A lone tryptophan sits in a loop of the target, a response regulator receiver domain-containing protein from Ekhidna. The site it belongs to also takes in a largely hydrophobic helix face and a cluster of acidic side chains. Nothing here was measured: every structure and every effect on binding was predicted.

The target sequence was: MSESKPSLIYLDDEEINLILFREMFKNDFDIFTTTSPHDAIDYVKSNNLDFILTDQLMPIMTGVEFLKELRDGEVAPDSMKVIISGFTQEGEVDSALETKLIDSFVSKPWSYQNLKELLLSRV

The starting binder, an antibody Fv, was: VH: EVQLVQSGAEVKKPGSSVKVSCKASGGDFRFSAISWVRQAPGQGLEWMGVILPVNGTTNYAQKFQGRVTITADESTSTAYMELSSLRSEDTAVYYCARRDFKLTHSALAYWGQGTLVTVSS VL: NFMLTQPHSVSESPGKTVTISCTRSSGNFRRNYVQWYQQRPGSAPTTVIYEKNQRFSGVPDRFSGSIDSSSNSASLTISGLKTEDEADYYCQSLDSSSNRIVFGGGTKLTVL

Folding the sequences together gives this model.
Amino acid sequence: MSESKPSLIYLDDEEINLILFREMFKNDFDIFTTTSPHDAIDYVKSNNLDFILTDQLMPIMTGVEFLKELRDGEVAPDSMKVIISGFTQEGEVDSALETKLIDSFVSKPWSYQNLKELLLSRV
Amino acid sequence: EVQLVQSGAEVKKPGSSVKVSCKASGGDFRFSAISWVRQAPGQGLEWMGVILPVNGTTNYAQKFQGRVTITADESTSTAYMELSSLRSEDTAVYYCARRDFKLTHSALAYWGQGTLVTVSS
Amino acid sequence: NFMLTQPHSVSESPGKTVTISCTRSSGNFRRNYVQWYQQRPGSAPTTVIYEKNQRFSGVPDRFSGSIDSSSNSASLTISGLKTEDEADYYCQSLDSSSNRIVFGGGTKLTVL
Repeated sequence: MSESKPSLIYLDDEEINLILFREMFKNDFDIFTTTSPHDAIDYVKSNNLDFILTDQLMPIMTGVEFLKELRDGEVAPDSMKVIISGFTQEGEVDSALETKLIDSFVSKPWSYQNLKELLLSRV
Repeated sequence: EVQLVQSGAEVKKPGSSVKVSCKASGGDFRFSAISWVRQAPGQGLEWMGVILPVNGTTNYAQKFQGRVTITADESTSTAYMELSSLRSEDTAVYYCARRDFKLTHSALAYWGQGTLVTVSS
Repeated sequence: NFMLTQPHSVSESPGKTVTISCTRSSGNFRRNYVQWYQQRPGSAPTTVIYEKNQRFSGVPDRFSGSIDSSSNSASLTISGLKTEDEADYYCQSLDSSSNRIVFGGGTKLTVL
């Protein structure tokens, strides 16, 4: 058995989402959660992460805008980038997929097993 | 299918307390958020607070701080809301409403039928 | 801290289209989720729209949601109005700074 869990950051402005995500996935991943895109950027710069997950709609910047900041700064080029969104067809997310800013998006609702399998298929 | 069934109507005297129950079936009670929302006669919806059954974390609306206690019993899949020091303006229908983590949004996807609490002398 | 303002009432004839507005007093709707609930007389609320424009399960496609960033408002639009659409409608958002849910004051829709 691997003794190290894959590493993951989850950025979402809703604290409840962070708490629930951590409780659900804490046995599968080494998880950092934050409500702050600024703190997320700092953490990603200082840590090697397997996965970068973000919600799309957030007050300070969107998930796409956050990931553009990382790309423009050449931060975490090898991390898998995933946006979680209820909105599926338009705007920034479609463009981010086409330009390969993100590797996948996860539409709401999602399942524990399907999200886990998506992420771990990369490892 | 997710269902929320609440305890029956209550008549209370001023100064007493009320405890309303909300039994959940279907879905994953542990990884949900249970909110309590009240509605006074002829008035709008008023959020009171939330509990996360998985670890007992609560957050209360400022108006109810110190008077409301929300709890959850994972073994019975039941949430409770207790409101103390009742006044006549606490007369309202009290709803529990559930958000499933799988939706990962703030929507209150499922609602109980409501519990009328009447506070009168 | 912010408020959500809705018109107190709106009315329209069967078959027509109505739009119910929800204006946020501060912050920015385009970067936040908004939900819409329907409450028929004597009943619990039910979810109609979540995450600004996603219909909840079983909601007819004549219900739609949108955001207008220029006026910092959300809208619920109901086309092909039916008498069963007569209800109170509430918008809802999250105050991220406090993790507290905020409801609009509600709008009574009358179908004449």

Numbering runs sequentially along each chain and follows no antibody scheme. Binder residues are marked VH or VL, and unmarked residues belong to the target.

Swapping Y to L at position 33 of VL made predicted binding about the same. In CDR-L1, the tyrosine had hydrogen-bonded to target D55 and rested against D55 and L57, whereas leucine, with no hydroxyl, only grazed L57. Several CDR-H3 contacts also disappeared, while VH K102 reached M24. The contacts did not explain why these losses cost so little. The swap was not kept.

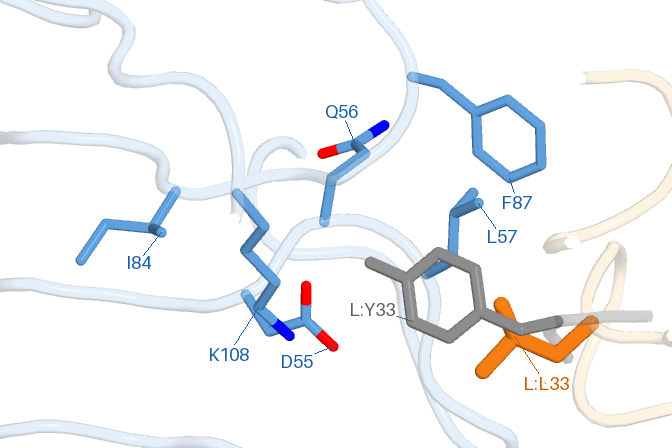
Y to L at VL position 33, with the old side chain gray, the new one orange and target residues, including D55 and L57, blue. Each close-up shows one of several predicted models, with close polar atoms joined by dashes; some don't hold up in repeat predictions, and the text doesn't count them.

The candidate with S to K at position 96 of VL was predicted to roughly keep the starting affinity. In CDR-L3, the serine's hydrogen bond to target D13 became a salt bridge, and the longer lysine also reached P59. A surface charge pair may barely repay the cost of shedding water and ordering a flexible side chain. Serine stayed.

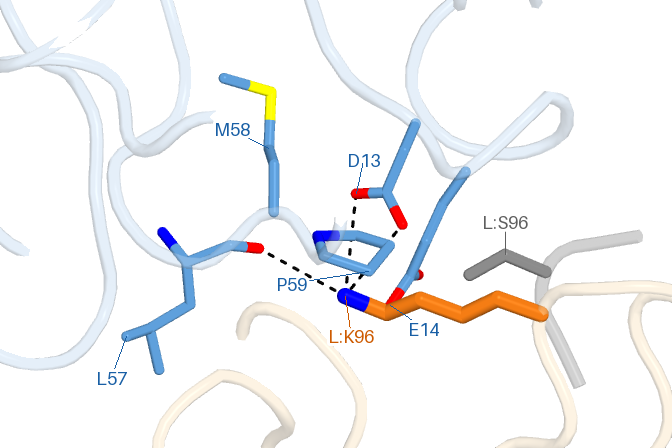
S to K at VL position 96, beside target D13, E14 and P59.

With F to L at position 31 of VH, modelled binding fell sharply. The CDR-H1 phenylalanine had lain across E23 and M24 on the target helix. Leucine met L20 instead, and VH F101 lost touch with F21 and M24. The broad ring probably covered a stretch of helix that leucine could not span, so it was retained.

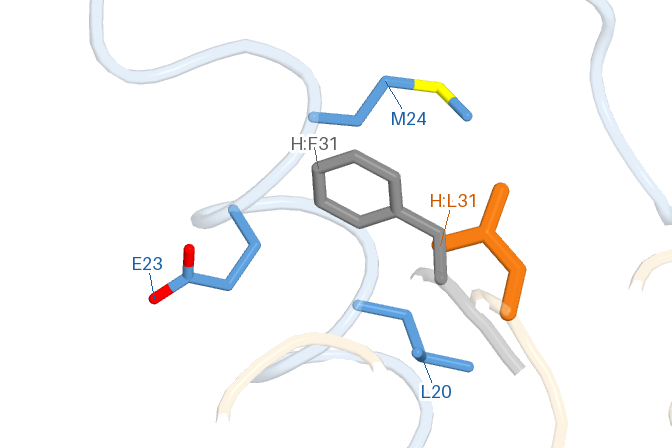
F to L at VH position 31, beside target L20, E23 and M24.

With two VL swaps, R to E at position 30 and E to N at position 51, the candidate ended up with about the same computed affinity. VL position 30 only brushed target L57 either way. The CDR-L2 glutamate had formed a salt bridge with K108 and a hydrogen bond to the G86 backbone, and asparagine traded both for contact with F87. Those polar bonds seemed replaceable, at least in this pairing. Neither swap was carried forward.

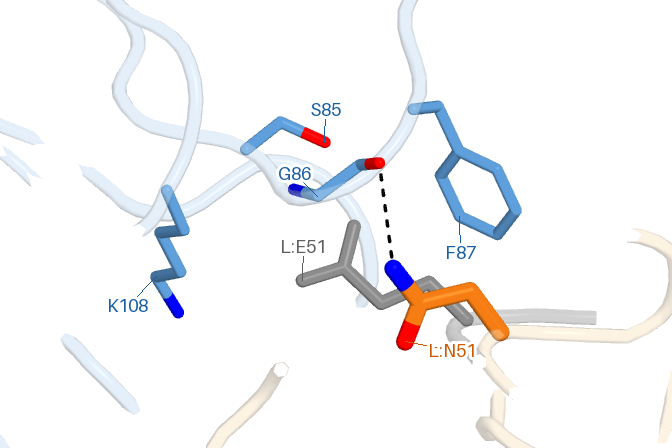
E to N at VL position 51, beside target G86, F87 and K108.

Swapping L to Q at position 52 of VH made predicted binding far weaker. The CDR-H2 leucine had nestled among target I16, I19 and L20. The new complex could not be modelled reliably, leaving its contacts unknown, but a polar amide was probably a poor partner for such an oily patch. Leucine stayed.

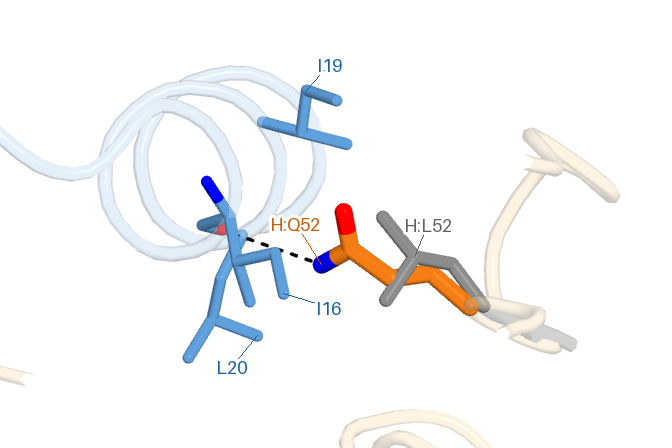
L to Q at VH position 52, with target I16, I19 and L20.

The candidate combining N to Y at position 32 and L to R at position 94, both in VL, was predicted to gain affinity. In CDR-L1, tyrosine settled against target P59, which asparagine had hardly reached. In CDR-L3, leucine had simply leaned on E14, while arginine kept that contact and formed salt bridges with D13 and E14. Aromatic rings stack well on proline, and a positive charge suits an acidic loop, so either swap could have helped. Both were carried into the new best design so far.

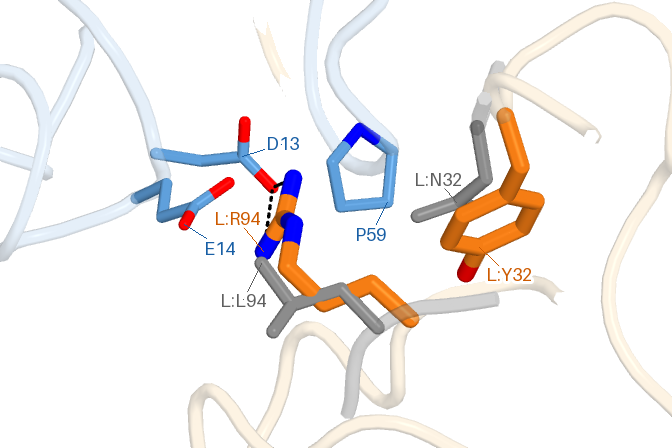
L to R at VL position 94 and N to Y at VL position 32, beside target D13, E14 and P59.

With N to F at position 55 of VH, computed binding went down. The CDR-H2 asparagine had only skimmed target I19, whereas phenylalanine pressed against I19 and E23. VH R30 gained a salt bridge to E23, but VH T104 lost a backbone hydrogen bond to K108. The bulky ring may have shifted the binder, though the contacts gave no clear explanation. The swap was dropped.

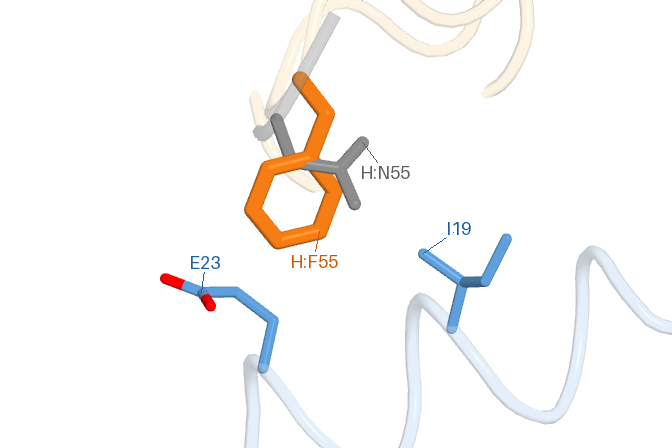
N to F at VH position 55, beside target I19 and E23.

Given R to G at position 30 and N to Q at position 53, both in VL, the candidate was expected to bind much like the best design so far. VL position 30 again stayed on the fringe of target L57. The longer glutamine in CDR-L2 made fuller contact with F87, while VH T104 lost its bond to K108. Both swapped positions appeared peripheral, and neither change was kept.

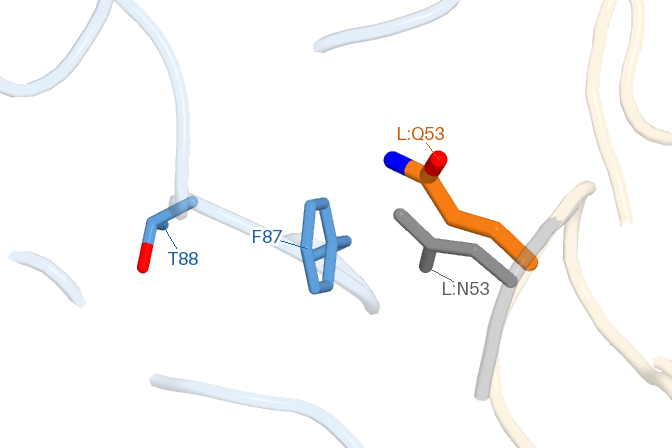
N to Q at VL position 53, beside target F87 and T88.

Swapping N to T at position 55 and R to N at position 99, both in VH, made predicted binding weaker. Threonine gained contact with target E23. In CDR-H3, arginine had made a salt bridge with E14 and a hydrogen bond to N17, while asparagine found no lasting partner. Because the swaps came together, the decline could not be pinned on those lost bonds. Both were set aside.

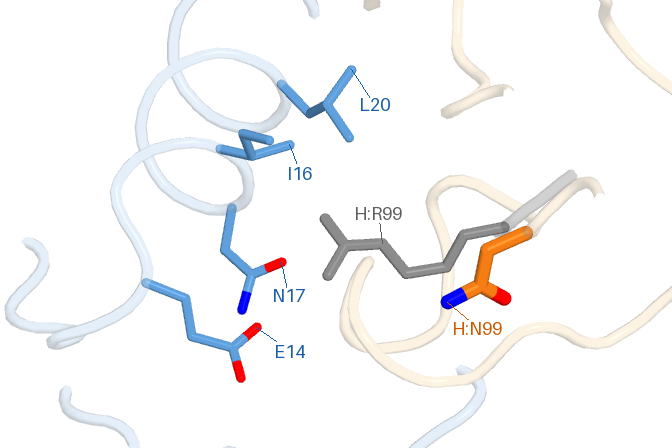
R to N at VH position 99, with target E14, I16, N17 and L20.

The candidate with F to T at position 101 of VH and N to G at position 53 of VL was predicted to lose affinity. The CDR-H3 phenylalanine had sat among target N17, L20, F21 and W110, spanning the helix and the tryptophan loop. Neither new residue held a stable contact, and neighbouring CDR-H3 residues lost their hold on K108, P109 and W110. Since VL N53 had made little contact, losing the ring was the likelier cause, although it was not tested alone. Neither swap was kept.

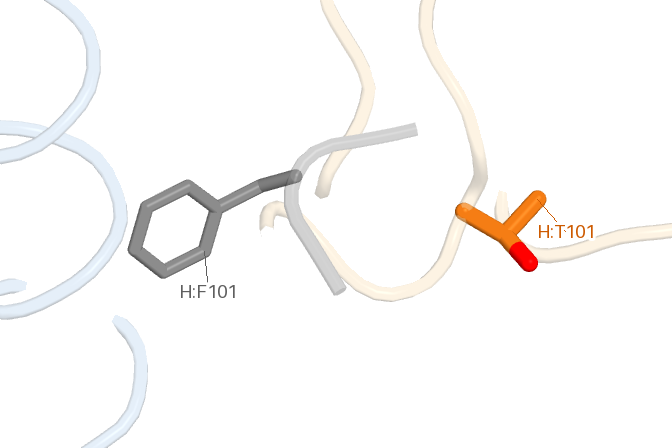
F to T at VH position 101, with the old binder overlaid on the new pose and no target residue near enough to draw.

With L to W at position 52 of VH, modelled binding dropped steeply. Tryptophan touched target I16 but missed I19 and L20, and VH F101 came away from F21 and W110. Taken with the glutamine result, this suggested that the patch needed a side chain both nonpolar and modest in size. Leucine again stayed.

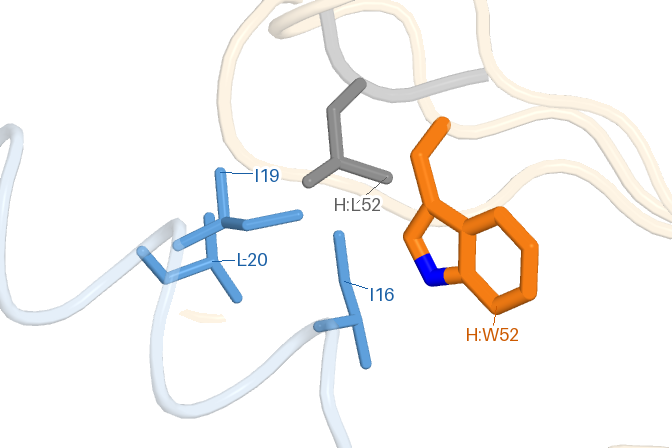
L to W at VH position 52, beside target I16, I19 and L20.

After Y to M at position 33 of VL, the candidate ended up a weaker binder in the prediction. Methionine kept contact with target L57 but lost the tyrosine's hydrogen bonds to D55 and S85, and CDR-H3 lost contacts with K108, P109 and W110. Leucine had also lacked the hydroxyl yet was tolerated in the starting design, so the tyrosine's value may have depended on its neighbours or on what replaced it. Tyrosine was retained.

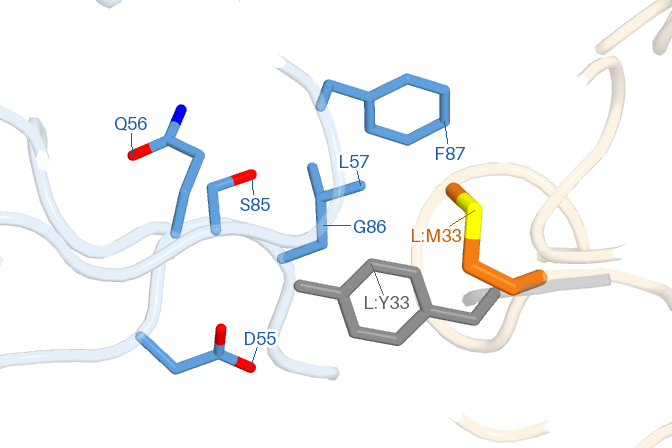
Y to M at VL position 33, beside target D55, L57 and S85.

Swapping H to M at position 105 of VH and R to N at position 94 of VL made computed binding weaker. The CDR-H3 histidine had hydrogen-bonded to target D55 and K108, whereas methionine merely lay against N17, K108 and W110. Asparagine replaced the arginine's salt bridges to D13 and E14 with a hydrogen bond to E14. Each swap plausibly worsened the match to this charged region, but their shares could not be separated. Both were dropped.

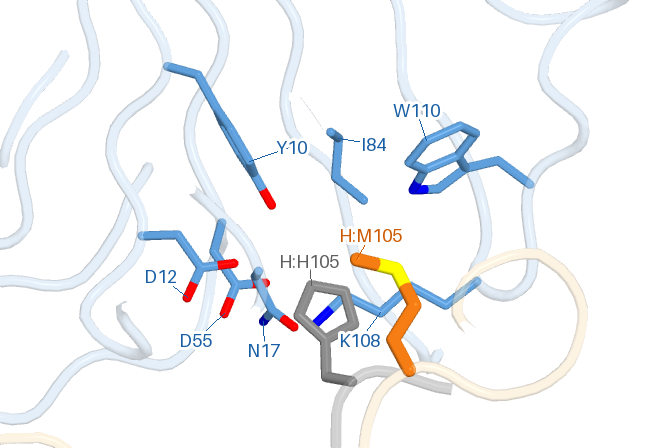
H to M at VH position 105, with target residues including N17, D55, K108 and W110.

The candidate with R to L at position 99 of VH was predicted to gain affinity. Leucine gave up the arginine's bonds to target E14 and N17 and only brushed L20, and VL R94 lost its salt bridge to D13. However, VH H105 now hydrogen-bonded to N17, and VH F101 leaned on K108. The benefit was probably indirect, with leucine letting CDR-H3 settle differently. The earlier asparagine may have been too polar to do the same, or its partner swap may have masked a benefit. This candidate became the best design so far.

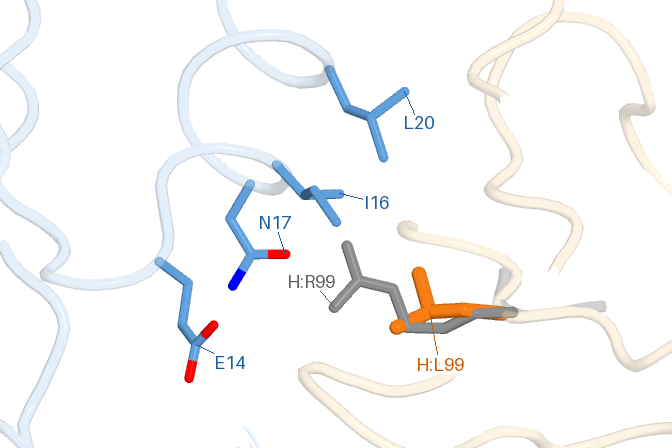
R to L at VH position 99, with target E14, I16, N17 and L20.

With K to G at position 102 of VH, predicted binding went down. The CDR-H3 lysine had stretched along target M24 and W110, its backbone hydrogen-bonded to that of W110. Glycine made only glancing contacts, and VH F101 lost its hold on N17 and K108. Glycine could in principle have made the same backbone bond, so its flexibility and missing side chain likely loosened the loop. Lysine stayed.

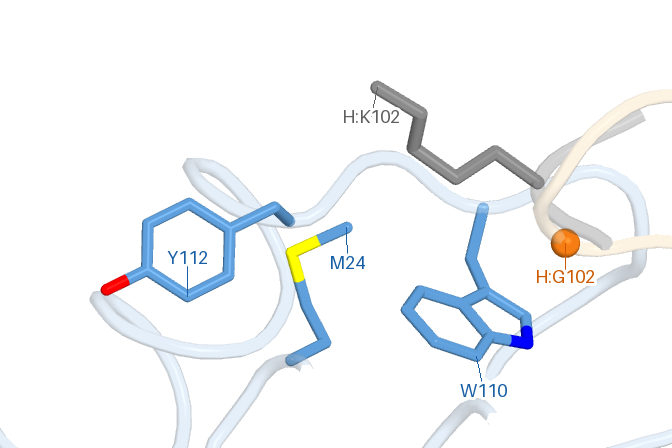
K to G at VH position 102, beside target M24, W110 and Y112.

The best design overall carried N to Y at position 32 and L to R at position 94 of VL, together with R to L at position 99 of VH. It ranked far above the start in predicted binding, and its interface was modelled with confidence.

Its sequence was: VH: EVQLVQSGAEVKKPGSSVKVSCKASGGDFRFSAISWVRQAPGQGLEWMGVILPVNGTTNYAQKFQGRVTITADESTSTAYMELSSLRSEDTAVYYCARLDFKLTHSALAYWGQGTLVTVSS VL: NFMLTQPHSVSESPGKTVTISCTRSSGNFRRYYVQWYQQRPGSAPTTVIYEKNQRFSGVPDRFSGSIDSSSNSASLTISGLKTEDEADYYCQSRDSSSNRIVFGGGTKLTVL

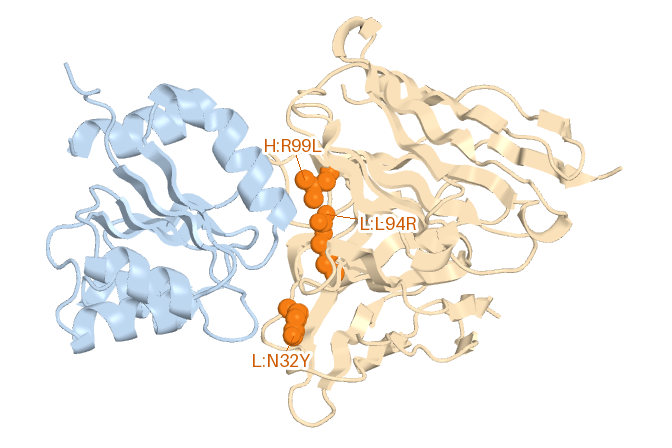
The whole final complex, with the target pale blue, the binder pale orange and the side chains that differ from the start as orange spheres.

On the target helix, the predictions favored closely fitted hydrophobic side chains: an aromatic ring at VH 31 over E23 and M24, and a leucine at VH 52 among I16, I19 and L20. At the tryptophan loop, they favored a ring at VH 101 and a long side chain at VH 102, with backbone hydrogen bonds to K108 and W110. Nearby, at VH 99, leucine was preferred even to an arginine that made a salt bridge.

Facing the acidic residues, the favored design offered polar partners: histidine at VH 105 for D12 and D55, tyrosine at VL 33 for D55, and arginine at VL 94 for E14, accompanied by a tyrosine at VL 32 on P59. The support for VH 105, VL 94 and VL 32 came only from paired swaps. The changes tried at VL 30, VL 51 and VL 96, like glutamine at VL 53, left predicted binding about the same.

The predictions argued most strongly against a polar or oversized residue at VH 52 and against giving up the ring at VH 31. They also disfavored phenylalanine at VH 55, methionine at VL 33 and trimming the CDR-H3 side chains that met W110.